# Fitting a Minibinder to a DUF6973 Domain

A single phenylalanine is the only aromatic residue in a mostly helical site on our target, the DUF6973 domain-containing protein from Escherichia coli.

Target sequence: LQMTNMISYQGLVRTFPNSAYQFGYDMDAIVGGAHNGAADAMRHCYLMCRMTKTFGSTIADVIGKNHEAAGDRQGQPAKERIMDLKNNTVGIACGDFSAKCSDACIEKYNTGQLFGLDGIKADNPIKAKQGSSDASNY

The 94-residue starting minibinder: MSRDEKVAELARELARSMSPEEQREFLRNLVERMRRSGEDKEAALRFIAAFIVASDPEEFLRDLLELLSPEDRRALLAGLEEARRRRRRRDDDQ

Structure prediction before any mutation:
Amino acid sequence: LQMTNMISYQGLVRTFPNSAYQFGYDMDAIVGGAHNGAADAMRHCYLMCRMTKTFGSTIADVIGKNHEAAGDRQGQPAKERIMDLKNNTVGIACGDFSAKCSDACIEKYNTGQLFGLDGIKADNPIKAKQGSSDASNY
Amino acid sequence: MSRDEKVAELARELARSMSPEEQREFLRNLVERMRRSGEDKEAALRFIAAFIVASDPEEFLRDLLELLSPEDRRALLAGLEEARRRRRRRDDDQ
Repeated sequence: LQMTNMISYQGLVRTFPNSAYQFGYDMDAIVGGAHNGAADAMRHCYLMCRMTKTFGSTIADVIGKNHEAAGDRQGQPAKERIMDLKNNTVGIACGDFSAKCSDACIEKYNTGQLFGLDGIKADNPIKAKQGSSDASNY
Repeated sequence: MSRDEKVAELARELARSMSPEEQREFLRNLVERMRRSGEDKEAALRFIAAFIVASDPEEFLRDLLELLSPEDRRALLAGLEEARRRRRRRDDDQ
């Protein structure tokens, strides 16, 4: 299958996707879960946080929902889409409140406020921490 | 790239990915979200203008204007003119 989940963001990719992918890679190296797990949840949070800071929560919310609707049309399981929408919502809130999206999304994961197929909730045994890449600065 | 250029590029990419019916639903959802929120209105209106210029929903434009306050209508129409000027400048540079 094509890499369709990111096609609707092509206009944004020049500034944000590298940071969000790098943040995801940083988190995957520490806690794992790049696909539908912990790192994936934190990446969705981070991307939406960054989009909210740049474009505002109105634009970020509608684009996030449009992106997930495209995944549904391409056969993405409903459970994964619901998870992504919930994590997007957390990320938008982080964009409204926090100074740094990396700190905020790590905190959301560590306090069980992000969503995953394998129960990313309170009592996750492995805690995330800041990675070493420039994504940590945002 | 300026913030306005990033907004225009995003609007163009999204519009190209949508049918006319999908464009209509997206714009309705964005206007409705904008009306419930007050803080992102200026950015949302600029996005809407760029989206309309990148698509062809002329019959829907009247319906969108009816959903807006007189102030927001004026802002949208000004944004449409700016987006059209920006589009012409880009085409001339090719």

Every structure and binding effect described here is computed, not measured. Each step alters the parent, meaning the best design so far.

## 1. F26D

Binder Phe26 lies in helix 2, with no assignable contacts because the starting design has no reliable placement on the target. How is F26D expected to bind relative to the parent?

Predicted binding is impaired, so Phe26 stays. The variant is also unplaced, leaving no contacts to explain the loss.

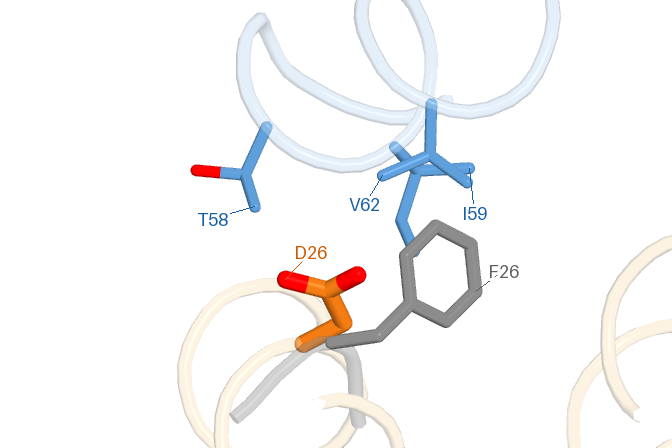
F26D with the parent overlaid on the new pose, showing the old side chain in gray, the new in orange, and target Thr58, Ile59 and Val62 in blue. These views use one predicted model apiece and draw its polar contacts as dashes; some don't hold up in repeat predictions, and the text doesn't count them.

## 2. L30D

Binder Leu30 sits one turn further along, its partners equally unknown. Does L30D reduce affinity?

Yes, modelled affinity falls, and Leu30 stays. Docking remains uncertain, though a charge here may disrupt hydrophobic packing.

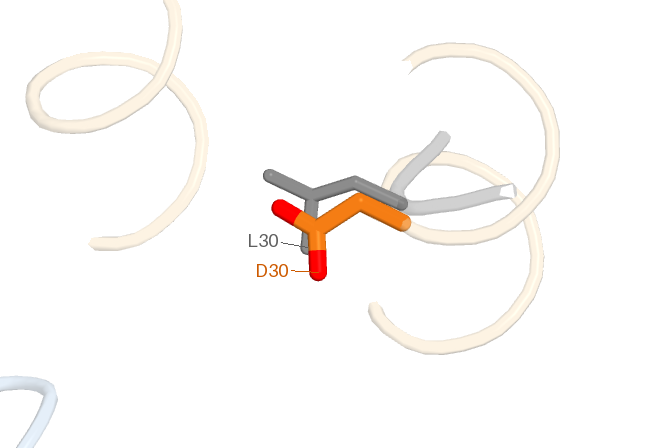
L30D with the parent overlaid on the new pose and no target residue near enough to draw.

## 3. L10R+E13D+N29I+R33T

Binder Leu10 and Glu13 in helix 1, and Asn29 and Arg33 in helix 2, have no known contacts. Can you tell whether L10R+E13D+N29I+R33T damages the interface?

Yes, binding is predicted to suffer, and all four are dropped. The variant has no dependable placement, and no single substitution can be blamed.

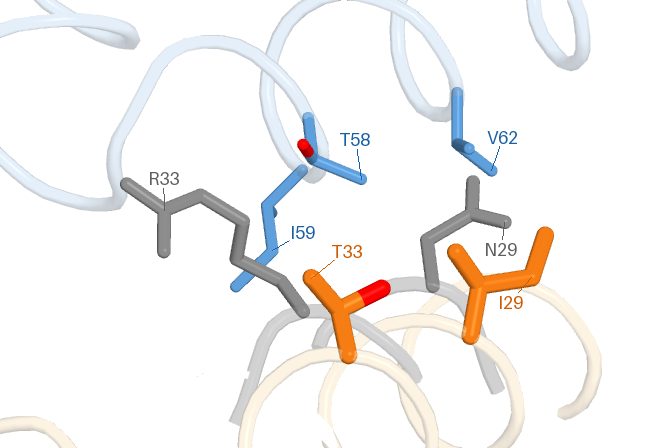
R33T and N29I near target Thr58, Ile59 and Val62, with the parent overlaid on the new pose.

## 4. M34H

Binder Met34 lies in helix 2, also without known partners. What outcome should we expect from M34H?

Computed binding is comparable, so the parent stands. Histidine leaves the docking just as unsettled.

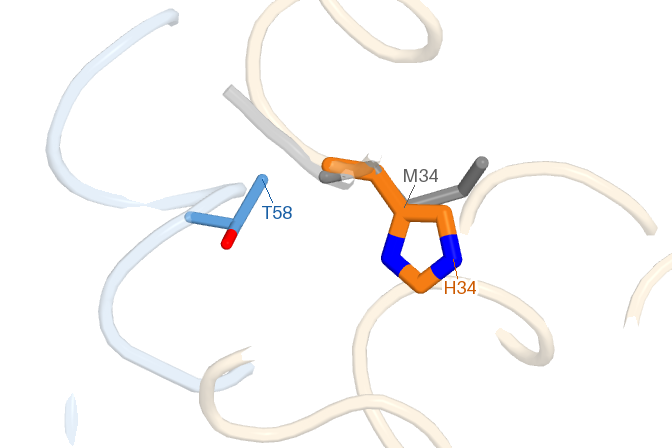
M34H beside target Thr58.

## 5. D56G

Asp56 occupies a loop of the still unplaced binder. Does D56G lower affinity?

No, predicted affinity rises, and this variant becomes the parent. It now docks in a defined position, although binder Gly56 makes no lasting target contact. Glycine may let the loop turn in a way that arranges the helices better.

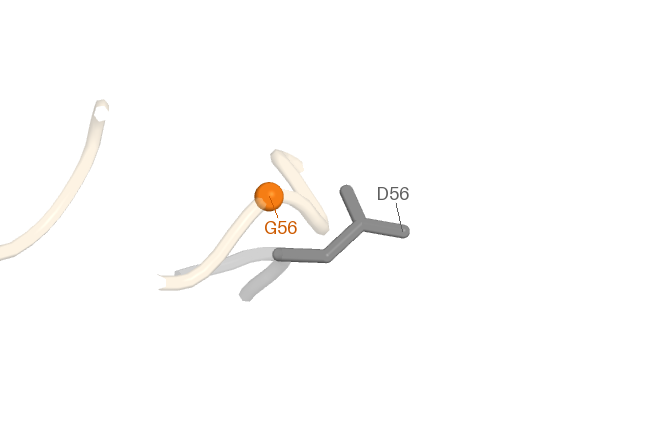
D56G with the parent overlaid on the new pose and no target residue within drawing range.

## 6. D40N

Binder loop residue Asp40 rests against target Gly56 and hydrogen-bonds to the Ser57 side chain and the backbone of Ser57 and Thr58. Would you say D40N harms the interface?

No, binding is expected to hold, and the parent is unchanged. Asn40 keeps the packing and backbone bonds but loses the side-chain bond, while binder Arg33 moves away from like-charged target Lys65. The backbone bonds apparently need no negative charge.

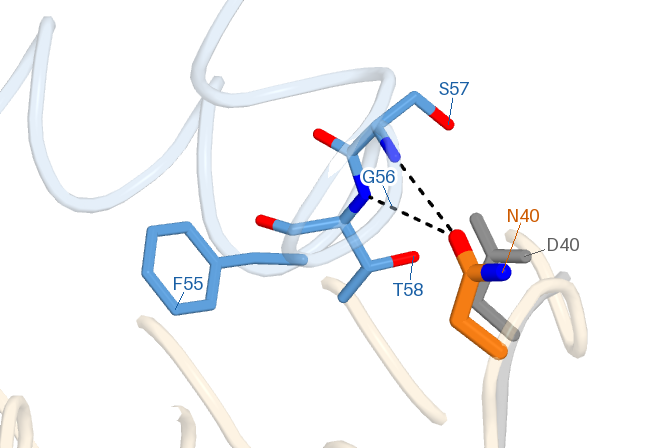
D40N with target Phe55, Gly56, Ser57 and Thr58.

## 7. F47A

Binder Phe47, in helix 3, leans on target Ile59. How should F47A compare with the parent?

Predicted binding is severely impaired, so Phe47 stays. With alanine, the binder loses its defined placement. The large ring probably supports both the hydrophobic contact and the binder's own fold.

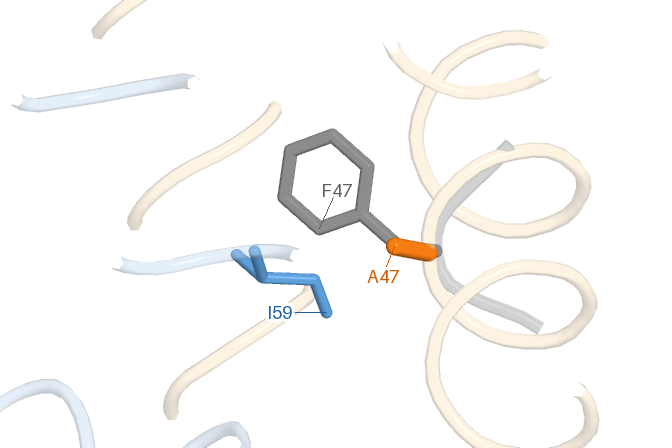
F47A near target Ile59, with the variant overlaid on the parent's pose.

## 8. D40N+F51M

Binder Asp40 grips target Gly56 through Thr58, while Phe51 in helix 3 has no persistent target partner. Does D40N+F51M weaken binding?

No, computed affinity increases greatly, and both are carried forward. Asn40 retains the aspartate's contacts and adds packing and another hydrogen bond with target Thr58, while binder Arg33 again leaves target Lys65. Met51 makes no regular target contact. Since D40N alone changes little, Met51 probably helps indirectly, perhaps by repacking the binder so that Asn40 seats better.

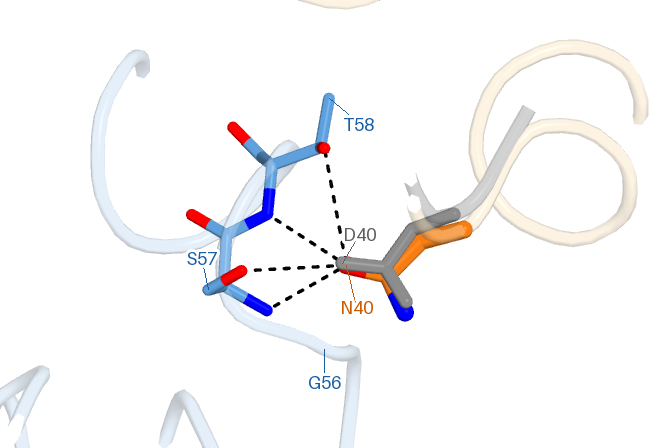
D40N with target Gly56, Ser57 and Thr58.

## 9. L10F+L14A+E22Q+N29L

In binder helix 1, Leu10 contacts target Phe55 and Ile63, and Leu14 also meets Ile63. In helix 2, Glu22 forms a salt bridge with target Arg73, and Asn29 grazes target Val62. Can you tell whether L10F+L14A+E22Q+N29L hurts the interface?

Yes, modelled binding suffers, and the set is discarded. Phe10 adds target Leu12 and Leu29 still grazes Val62, but Ala14 loses its contact and Gln22 only brushes target Leu1. Binder Asn40 also loosens on target Thr58. Together, these losses plausibly outweigh the added packing.

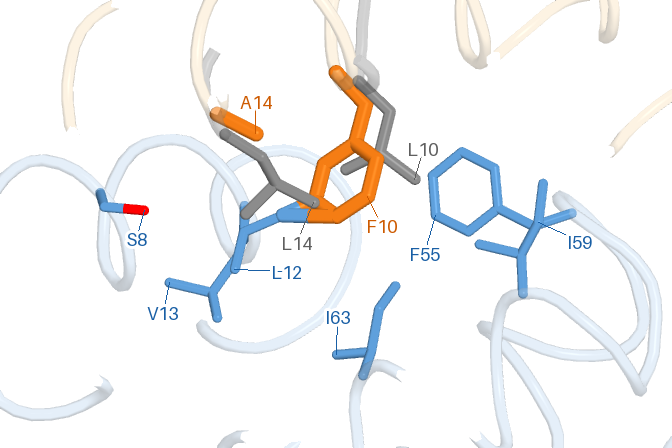
L10F and L14A with target Leu12, Phe55, Ile59 and Ile63.

## 10. E13D

Binder Glu13, in helix 1, forms a salt bridge with target Arg14. What is the expected outcome of E13D?

Binding is predicted to weaken, so Glu13 stays. Asp13 has no stable target contact, and binder Asn40 loses a hydrogen bond to target Thr58. Aspartate keeps the charge but, one carbon shorter, probably cannot reach the arginine.

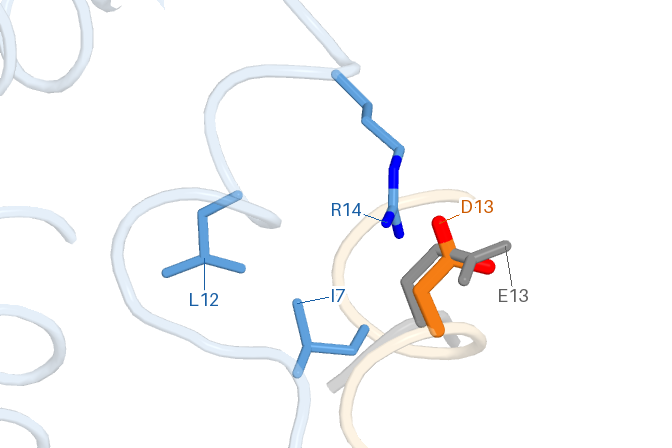
E13D with target Ile7, Leu12 and Arg14.

## 11. R16E+R33K+S37T+R87H

In binder helix 2, Arg33 lies against target Thr58, Asp61 and Val62, salt-bridging to Asp61, while Ser37 skims Thr58. Binder Arg16 (helix 1) and Arg87 (helix 5) lack consistent target partners. Does R16E+R33K+S37T+R87H reduce affinity?

No, predicted affinity seems steady, and the parent remains. All four positions keep their contact patterns, suggesting that lysine can stand in for Arg33. Elsewhere, binder Leu10 leaves target Ile63, and binder Glu39 loses its hydrogen bond to target Ser57.

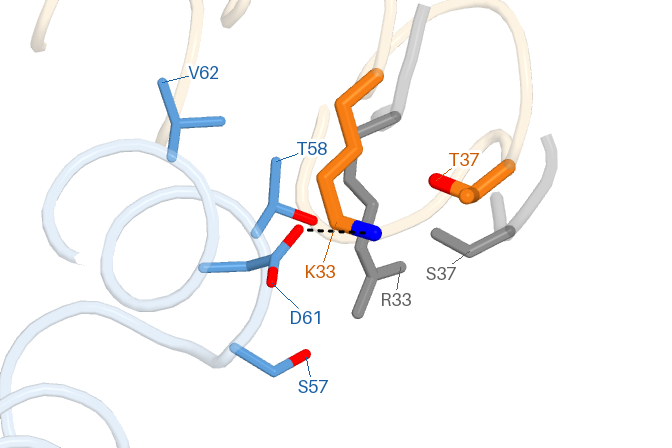
R33K and S37T with target Ser57, Thr58, Asp61 and Val62.

## 12. M34L

Binder Met34 now makes glancing contact with target Thr58. Would you expect M34L to damage the interface?

Yes, computed binding suffers badly, and Met34 stays. Leu34 has no lasting target contact, binder Leu30 loses target Thr58 and Ile59, and binder Arg33 stops packing against target Asp61. Branched leucine may fit poorly where flexible methionine lay, shifting helix 2.

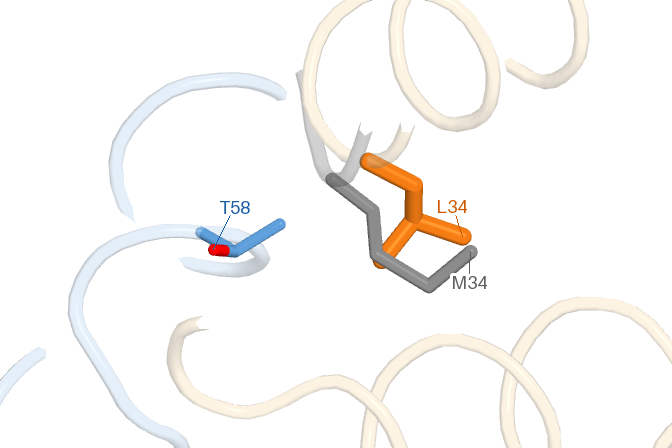
M34L beside target Thr58.

## 13. E9R+E13Q

In binder helix 1, Glu9 has no regular target partner, while Glu13 pairs with target Arg14. How should E9R+E13Q fare against the parent?

Modelled binding is impaired, and neither is kept. Arg9 brushes target Arg14 and Thr15, while Gln13 touches target Gly11 and Arg14 without a salt bridge. Binder Leu10 and Asn40 lose contacts too. Trading negative charge for positive probably suits this arginine's surroundings poorly.

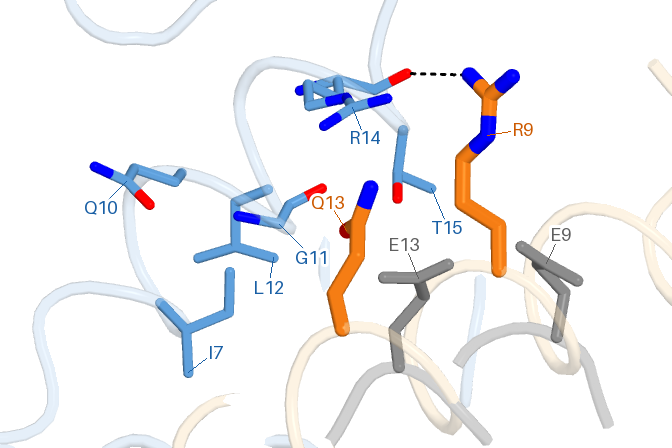
E13Q and E9R with target Gly11, Arg14 and Thr15.

## 14. M34S

Binder Met34 still lightly touches target Thr58. Does M34S lower affinity?

Yes, predicted affinity drops sharply, so the parent stands. The variant no longer docks reliably. Since both serine and leucine fare poorly, methionine's length and shape may brace the binder's helices, a role its slight target contact would not reveal.

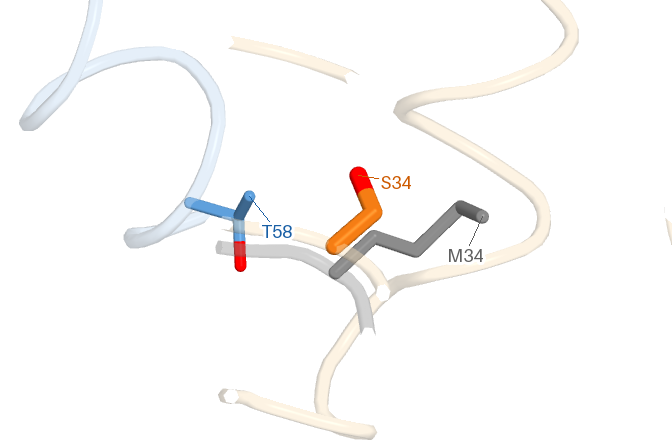
M34S beside target Thr58.

## 15. L14M

Binder Leu14, in helix 1, presses against target Ile63. Can you tell whether L14M harms the interface?

No, binding is predicted to benefit, and Met14 joins the parent. It reaches target Tyr9, while binder Arg3 gains target Phe55. Binder Leu10 loses target Ile63, and the bridge from binder Glu22 to target Arg73 disappears. The longer, more pliable side chain may fit this surface well enough to compensate.

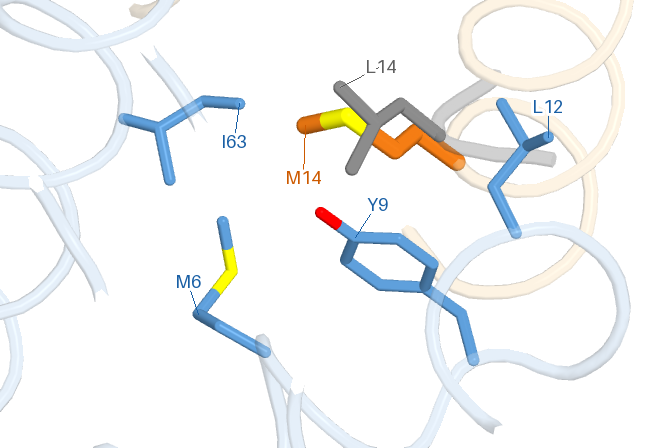
L14M with target Met6, Tyr9, Leu12 and Ile63.

## 16. V7I+R33K+E39K+A43D

Binder Val7 (helix 1) rests on target Phe55 and Ile59, which binder Ala43 (helix 3) grazes. Binder Arg33 contacts target Thr58, Asp61 and Val62, near Lys65. Binder loop residue Glu39 hydrogen-bonds to target Ser57 and, through its own backbone, to Thr58. What should we expect from V7I+R33K+E39K+A43D?

Computed binding improves, and all four are kept. Ile7 and Lys33 preserve the earlier contacts, Lys39 keeps only the backbone bond, and Asp43 additionally skims target Gly56. Binder Leu10 gains target Leu12, while binder Arg3 leaves target Phe55. Isoleucine may fill the hydrophobic patch better, but no substitution can be credited separately.

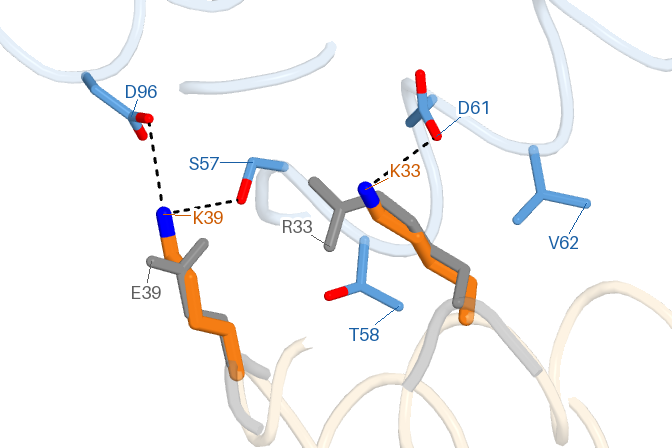
R33K and E39K with target Ser57, Thr58, Asp61, Val62 and Asp96.

## What this target wants

The best design carries V7I+L14M+R33K+E39K+D40N+A43D+F51M+D56G. It has a confidently modelled interface and is predicted to bind far better than the start.

Final sequence: MSRDEKIAELAREMARSMSPEEQREFLRNLVEKMRRSGKNKEDALRFIAAMIVASGPEEFLRDLLELLSPEDRRALLAGLEEARRRRRRRDDDQ

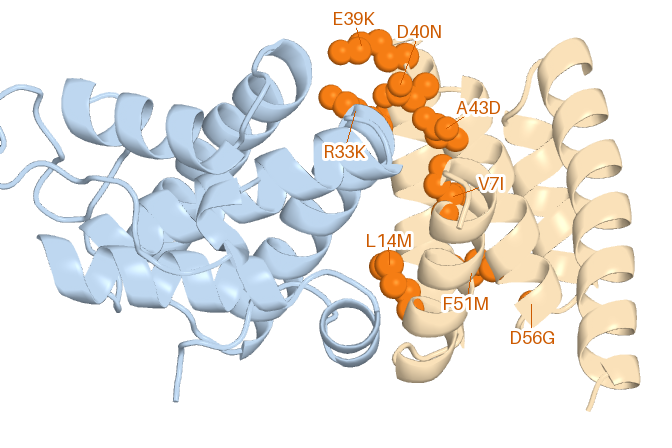
The final complex, with the target pale blue, the binder pale orange and side chains that differ from the start as orange spheres.

The predictions favor hydrophobic side chains at binder positions 7, 10, 14, 26, 30 and 47, together covering target Leu12, Phe55, Ile59, Val62 and Ile63. Beside that patch, they favor binder Asn40 hydrogen-bonding to target Ser57 and Thr58, and a long, positive side chain at binder position 33 pairing with target Asp61. Glutamate remains preferred at binder position 13, although in the final model it touches target Gly11 without the earlier salt bridge.

They also favor binder Met34, Gly56 and, alongside Asn40, Met51, which probably shape the binder despite little or no target contact. They argue against placing aspartate at binder position 26 or 30, shortening Glu13, trimming Phe47 to alanine, or replacing Met34 with leucine or serine.